Fitting a minibinder to a Lon N-terminal domain

The surface this binder covers is a run of beta strand with a helix beside it, offering exposed hydrophobic side chains, backbone groups available for hydrogen bonds, and a scattering of charges. It belongs to our target, a Lon N-terminal domain-containing protein from Colwelliaceae. The binder has 63 residues and meets it mainly through four strands.

Target sequence: MNIPVFPLPIYLLPGGITRLRIFEQRYLNMVKNARNTDGFVISLYRADKSEYVGRWGSWVEIIDFQLGQDNVLVIDVKCNELVLIDDFQRNDENLLLARKQSMQHWPETKHTDETRIFSEQLKRFFSANSDLNELYKQEFVDQPNWVCARWLELFPISIEDKNHFAEAQSVDDAIEFLTAVIIDEKRIEKYL

Starting binder: MKTQYAKEIFIKDDKKYLREKTLTFDGDDISLLTKIYKLDEKNNKTLVEESFKGPDYEYVIKN

The predicted pose of the binder on its target:
């Protein structure tokens, strides 16, 4: 079955939440019909090159609604899984559709001394950022994978790294990268 | 006319609340109804706030 695809310059890993403003009719209709579908896929897109970054996407569910000051629909979406997408087509409303297939991401891991530091620093960063506090009503700092994913979403990493950290066997590389940035170089505030 | 629904249980000042949202699409018009209930220990609901935002008007009613 085909699933709606929303191309956006947004990197979102499992457990990630983002807020979207919806103003185009095709995406308003996508939200209107969401209860009859399995949500939608955010596909990482490079607007400057008019191209998709990879063959994977963030399969999201809509978890909250708001109307903005100008009655623009605002939705909060949570990524539950990454999926492979192919067989792209457009419907009569010019909404992009694709076939999705299951994709594995990081297996569960245990905390190390390094990832406990990542958790402590993430808690401090979230407490100092009211937008993130509002968006993440629950924080899973006891889960190393959740913590690492949140940090990778925050840092301005390369497209190659974004694709790499979407792969199932990349969690150790993510910990190594974050150790270098958060612990060895202590550059959080310069990046964020 | 189609509706979408979201709800959330949250704690404020050691009291339990339920926020229910109804998003309504009616032609080109979009409106949002939000109800906040206080929950007792048995999860009985008492409405404490209702707000609405639509194309022509909006309101907030607090109890």
């Amino acid at each position: 079955m085909n699933i709606p695809v929303f191309p956006l310059p947004i990197y979102l890993l499992p457990g990630g939440i983002t807020r979207l403003r919806i103003f185009e009719q095709r995406y308003l209709n996508m939200v209107k019909n969401a209860r009859n579908t399995d949500g939608f896929v955010i596909s990482l897109y490079r607007a400057d090159k008019s191209e998709y970054v990879g063959r994977w996407g963030s399969w999201v569910e809509i978890i909250d609604f708001q109307l903005g000051q100008d009655n623009v629909l605002v939705i909060d979406v949570k990524c539950n899984e990454l999926v492979l997408i192919d067989d792209f087509q457009r419907n009569d409303e010019n909404l992009l559709l694709a076939r999705k297939q299951s994709m594995q991401h990081w297996p569960e891991t245990k905390h190390t001394d390094e990832t406990r530091i990542f958790s402590e620093q993430l808690k401090r960063f979230f407490s100092a950022n009211s937008d993130l506090n509002e968006l993440y009503k629950q924080e899973f700092v006891d889960q190393p994978n959740w913590v690492c994913a949140r940090w990778l979403e925050l840092f301005p990493i390369s497209i190659e790294d974004k694709n790499h950290f979407a792969e199932a066997q990349s969690v150790d590389d993510a910990i190594e990268f974050l150790t270098a940035v958060i612990i060895d170089e202590k550059r959080i505030e310069k990046y964020l | 006319m189609k509706t979408q629904y979201a709800k959330e249980i949250f704690i404020k000042d050691d009291k339990k609340y339920l926020r229910e949202k109804t998003l309504t699409f009616d032609g080109d018009d979009i409106s949002l109804l939000t109800k906040i209930y206080k929950l007792d220990e048995k999860n009985n609901k008492t409405l404490v706030e209702e707000s609405f935002k639509g194309p022509d008007y909006e309101y907030v009613i607090k109890n």

All structures and binding outcomes here are computed predictions, not measurements.

At the start, binder residues Q4, A6, K21, L23 and L32 gather around target F65, while binder I30, L32 and K53 rest against target L67. Binder F25 faces the helix. Every edit is made in the binder, and each mutant is built on and compared with the best design so far, the incumbent.

We begin with A6E. The alanine, on the first strand, lies against target F65. The way I see it, A6E is a predicted loss for binding, and we keep the starting design. The glutamate reaches target I63 as well as F65, and binder R19 now sits near the like charge of target K137. Holding a carboxylate against two hydrophobic side chains probably costs more than the added contact returns.

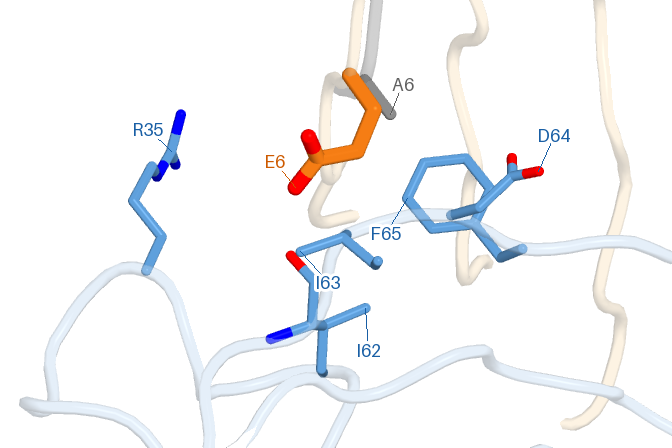
A6E beside target R35, I62, I63, D64 and F65, with the old side chain in gray, the new one in orange and target residues in blue. These views use one predicted model apiece and draw its polar contacts as dashes; some don't hold up in repeat predictions, and the text doesn't count them.

The P55T mutant changes a loop proline that only grazes target N71. All told, this variant is predicted to bind the target about as well as the incumbent, so it is not kept. Threonine is just as marginal a neighbor. Binder Q4 and K53 pick up hydrogen bonds to the backbone of target A34 and L67, respectively, without evident benefit.

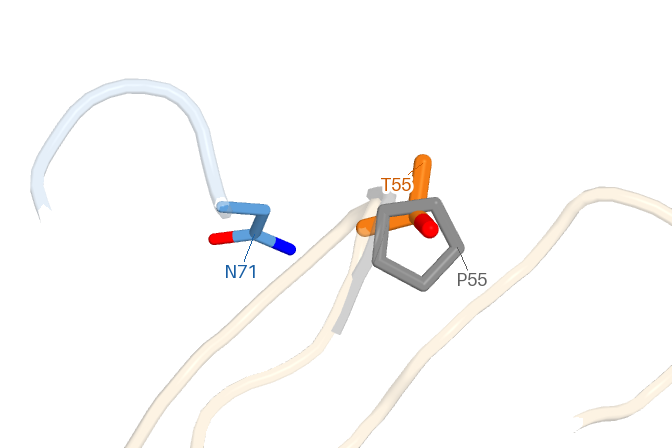
P55T and target N71.

On the third strand, S31A removes the hydroxyl from a serine that just brushes target L67. As modeled, the edit appears to impair binding, and serine stays. Alanine makes the same faint contact, so the contacts do not explain the result.

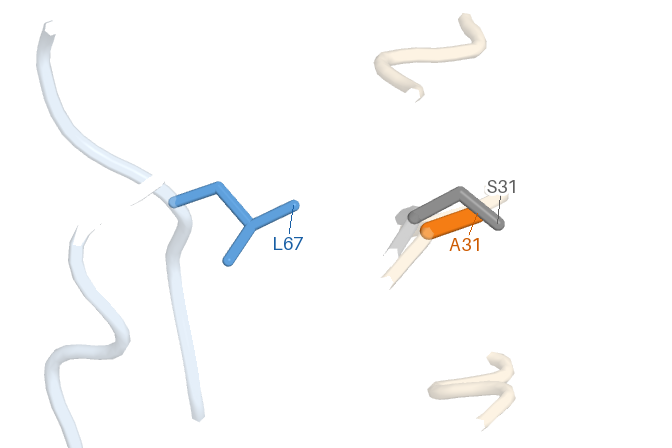
S31A next to target L67.

Y5Q/F25W makes two edits at once. Y5, on the first strand, lightly touches target R35 and F65, and F25, on the second, presses against V31 and K32 of the target helix. The way I read the prediction, the pair is a non-event for binding, and neither edit is carried forward. Glutamine keeps only a glancing contact with target F65, while tryptophan adds target L28 and L73 to the partners phenylalanine had. Both edits could be neutral, or one could cancel the other.

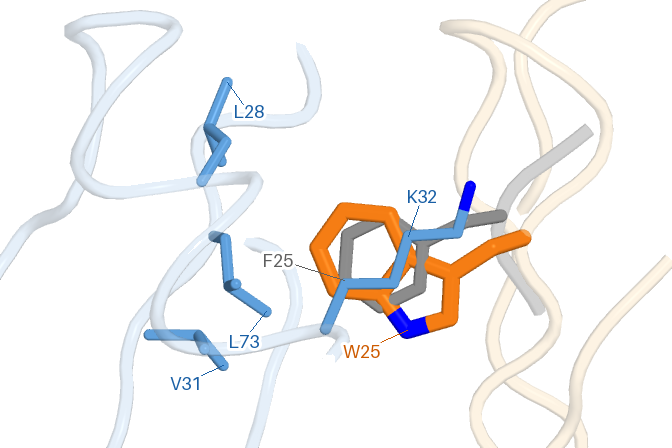
F25W among target L28, V31, K32 and L73.

F25I replaces that same ring, which lies on target V31 and K32, with a branched aliphatic side chain. All told, the F25I variant is expected to bind the target more weakly, and it is dropped. Isoleucine holds on to target K32 but loses V31, and a new hydrogen bond from the backbone of binder G27 to target Q25 does not make up for it. The smaller side chain probably covers too little of the helix.

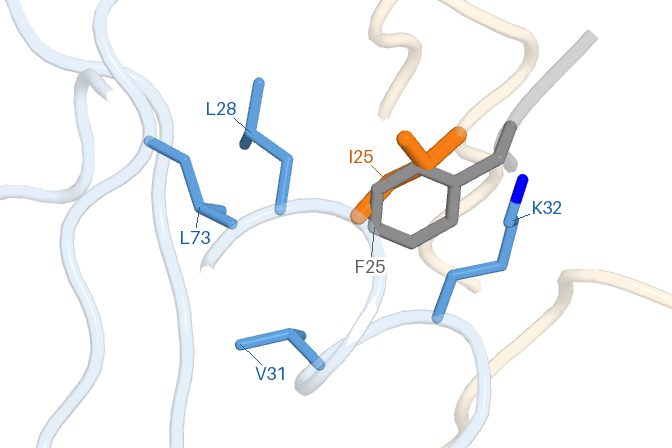
F25I with target L28, V31, K32 and L73.

Now take S31P/K53L. The serine hardly meets target L67, whereas K53, on the fourth strand, leans on that leucine and hydrogen bonds to the backbone of target G68. This pair, as modeled, appears to impair binding, so the incumbent stands. The binder cannot be placed reliably on the target, which leaves no new contacts to read. Proline lacks the amide hydrogen used in strand pairing, and a leucine side chain cannot hydrogen bond, so either edit might be responsible.

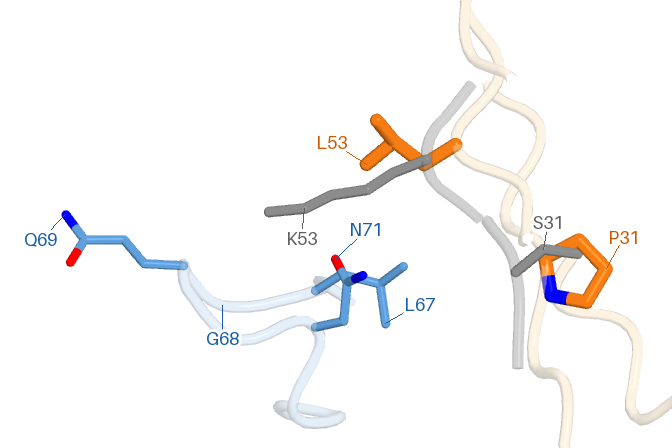
S31P/K53L with target L67, G68, Q69 and N71.

A6V returns to the alanine that sits on target F65. The way I see it, A6V is a predicted gain for binding, and this mutant becomes the incumbent. Valine contacts both I63 and F65 of the target, as glutamate did, but with a nonpolar surface that likely suits them better. Its branched shape also favors a strand. Elsewhere, binder E8 gains a salt bridge with target K137, and binder K53 a hydrogen bond to the backbone of target L67. Binder R19 again approaches target K137, so that pairing of like charges is unlikely, by itself, to explain the A6E result.

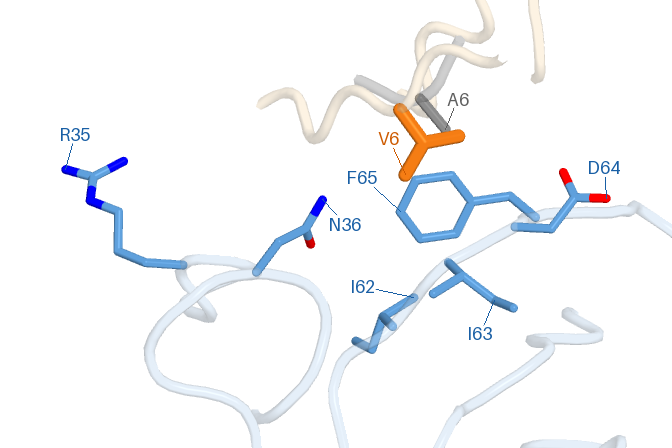
A6V with target R35, N36, I62, I63, D64 and F65.

E41D shortens a loop glutamate that has no lasting contact with the target. All told, the E41D variant is computed to bind much as before, and it is not adopted. Aspartate finds no steady partner either, and little change is what we would expect from keeping the same charge away from the interface.

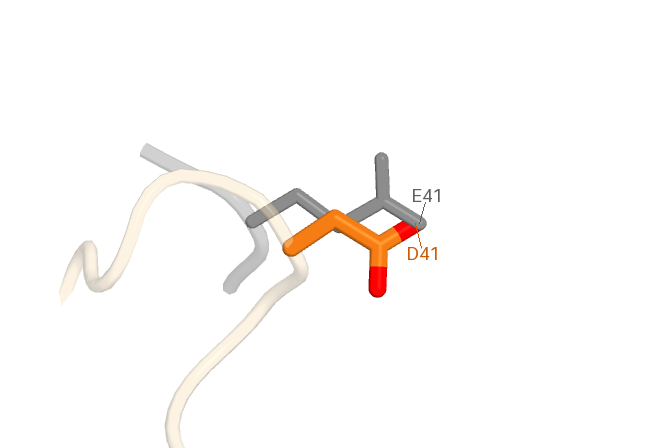
E41D, with no target residue near enough to draw.

E8L/F25W pairs a first-strand edit with the tryptophan seen earlier. E8 lies against target K137 and forms a salt bridge with it, and F25 still covers target V31 and K32. What is modeled in this case is the two edits together, and they appear to enhance binding. Both join A6V in the incumbent.

Leucine gives up the salt bridge but stays against target K137, and tryptophan again spans target L28, V31, K32 and L73. Binder R19 gains a salt bridge with target D64, while binder Q4 loses its hydrogen bond to the backbone of target K32. Broader packing may help, or removing the glutamate may free the arginine for a new partner. Neither edit has been tried alone, so we cannot assign the credit.

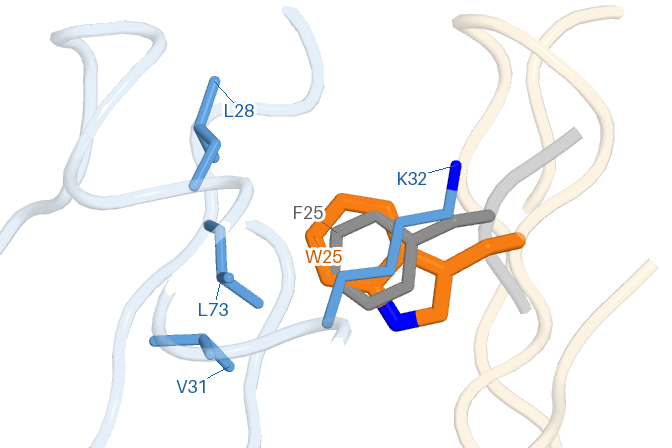
F25W against target L28, V31, K32 and L73.

V6I adds one carbon to the valine lying on target I63 and F65. As I see it, V6I is a loss for predicted binding, and valine remains. Isoleucine keeps those neighbors and extends to target I62 and D64, while binder K21 stops packing against target D64. The extra bulk may crowd the neighboring lysine. Notice that touching more of the target need not mean fitting it better.

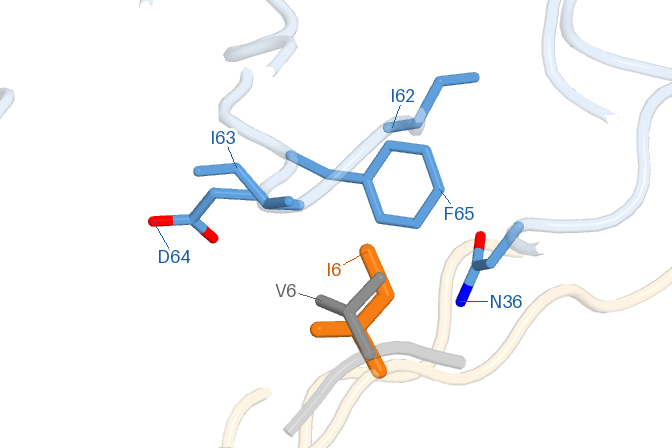
V6I beside target N36, I62, I63, D64 and F65.

Near the start of the first strand, K2I replaces a lysine that rests on target K32 and hydrogen bonds to target N33. All told, the K2I variant is predicted to bind the target more strongly, and it takes over as the incumbent. Isoleucine forfeits the hydrogen bond and settles against target K32 and R35. Both are positively charged with long hydrocarbon stems, so the edit plausibly removes a repulsion while giving those stems a nonpolar partner.

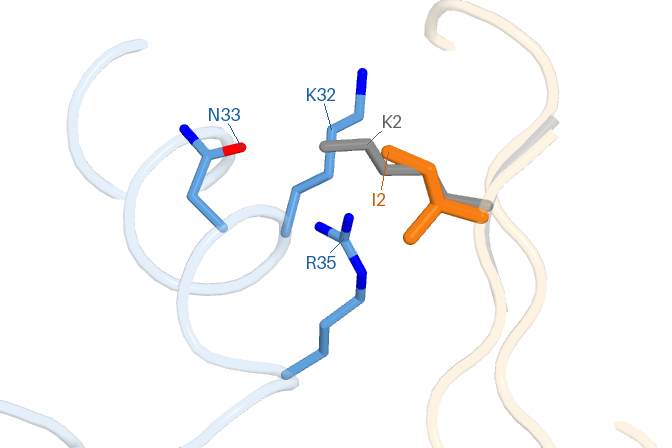
K2I with target K32, N33 and R35.

K53I makes the same substitution at the lysine that contacts target L67 and hydrogen bonds to the backbone of target G68. In the model it appears to impair binding, and the lysine is retained. Isoleucine still meets target L67, but the bond to G68 is gone, as is the one between the backbone of binder G54 and target N71. This end of the interface seems to depend on polar links as well as packing.

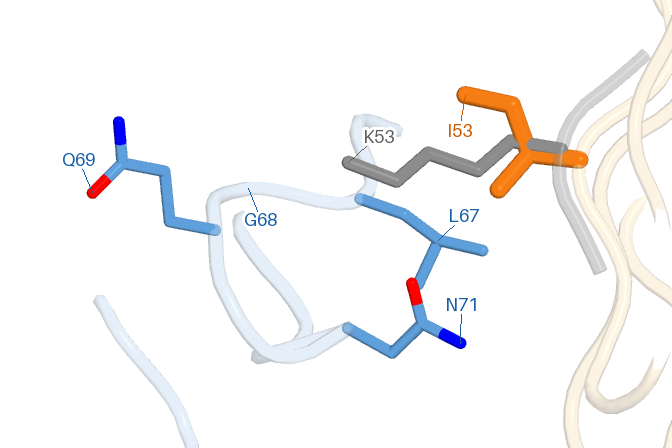
K53I near target L67, G68, Q69 and N71.

L23Y alters a second-strand leucine that sits against target F65 and L73. The way I see it, L23Y is a large predicted loss for binding, and it is discarded. The binder adopts a different pose, with the tyrosine against target P9. Most likely the original site has no room for a long ring with a polar tip.

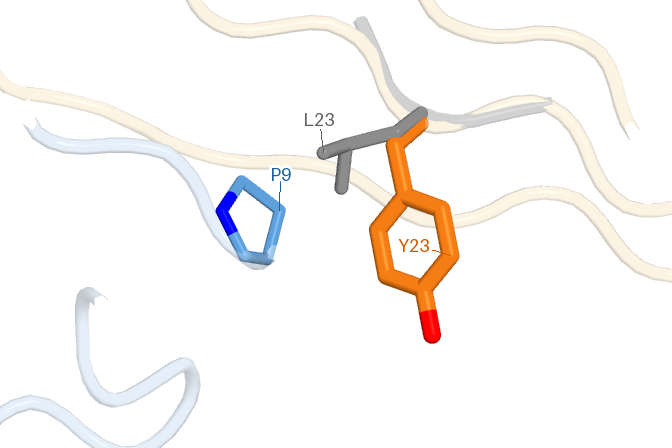
L23Y and target P9, with the old binder overlaid on the new pose.

W25M puts a flexible chain in place of the tryptophan spanning target L28, V31, K32 and L73. All told, the W25M variant is expected to bind more weakly, so tryptophan stays. Methionine reaches only target L28 and K32, and a hydrogen bond from the backbone of binder G27 to target K32 disappears. Together with F25I, this suggests that the site prefers a broad aromatic ring able to reach target V31.

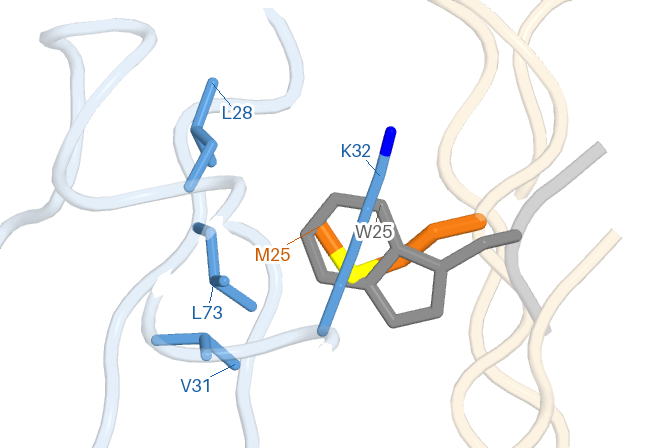
W25M among target L28, V31, K32 and L73.

Consider Q4E/S31G. Q4, on the first strand, hydrogen bonds to the backbone of target V31 and lies against target R35 and F65, while S31 only skims target L67. What is modeled here is the pair, and it appears to impair binding severely, leaving the incumbent in place. Glutamate instead touches target A34 and bonds to the backbone of target R35, and glycine remains at the fringe of target L67. Binder W25 loses target V31 and L73, and binder G27 its bond to target K32, although binder K21 gains packing against target F65. A carboxylate cannot donate a hydrogen bond as the glutamine amide can, and glycine may loosen the third strand. Either or both could be the cause.

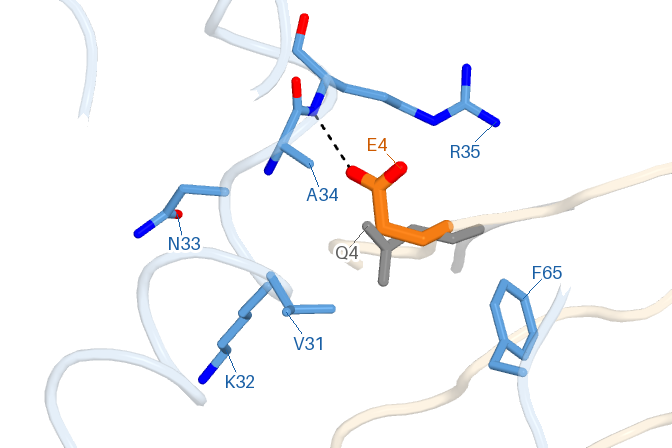
Q4E with target V31, K32, N33, A34, R35 and F65.

The best design overall is therefore K2I/A6V/E8L/F25W. It is predicted to bind far better than the starting design, and its interface is modeled with confidence.

Final binder: MITQYVKLIFIKDDKKYLREKTLTWDGDDISLLTKIYKLDEKNNKTLVEESFKGPDYEYVIKN

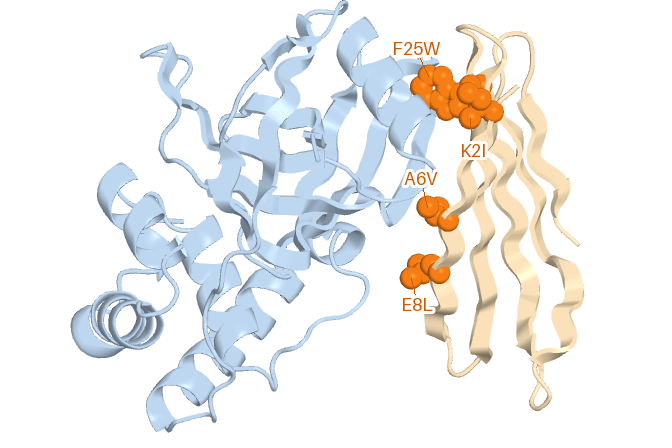
The whole final complex, with the target in pale blue, the binder in pale orange and the side chains that differ from the start as orange spheres.

What does this target want from a binder? The predictions favor a closely fitted hydrophobic center, with binder V6, L23, I30 and L32 covering target I63, F65, L67 and L73. Position 6 does best with valine, neither charged nor any bulkier, and position 23 strongly prefers leucine to tyrosine. Position 25 favors an aromatic ring against the helix over isoleucine or methionine. Beside the target's basic side chains, isoleucine is preferred to lysine at position 2, and leucine serves at position 8, at least in company with W25.

Around that center, the predictions favor keeping the polar links: binder Q4, K21 and K53 to the target backbone, binder R19 and K21 to target D64, and the backbone of binder G27 and G54 to target K32 and N71. They argue against trading K53 for a hydrophobic residue and, less certainly, against an acid at position 4. They also favor leaving binder S31 alone, since every mutant that changes it fares worse, however little it touches the target.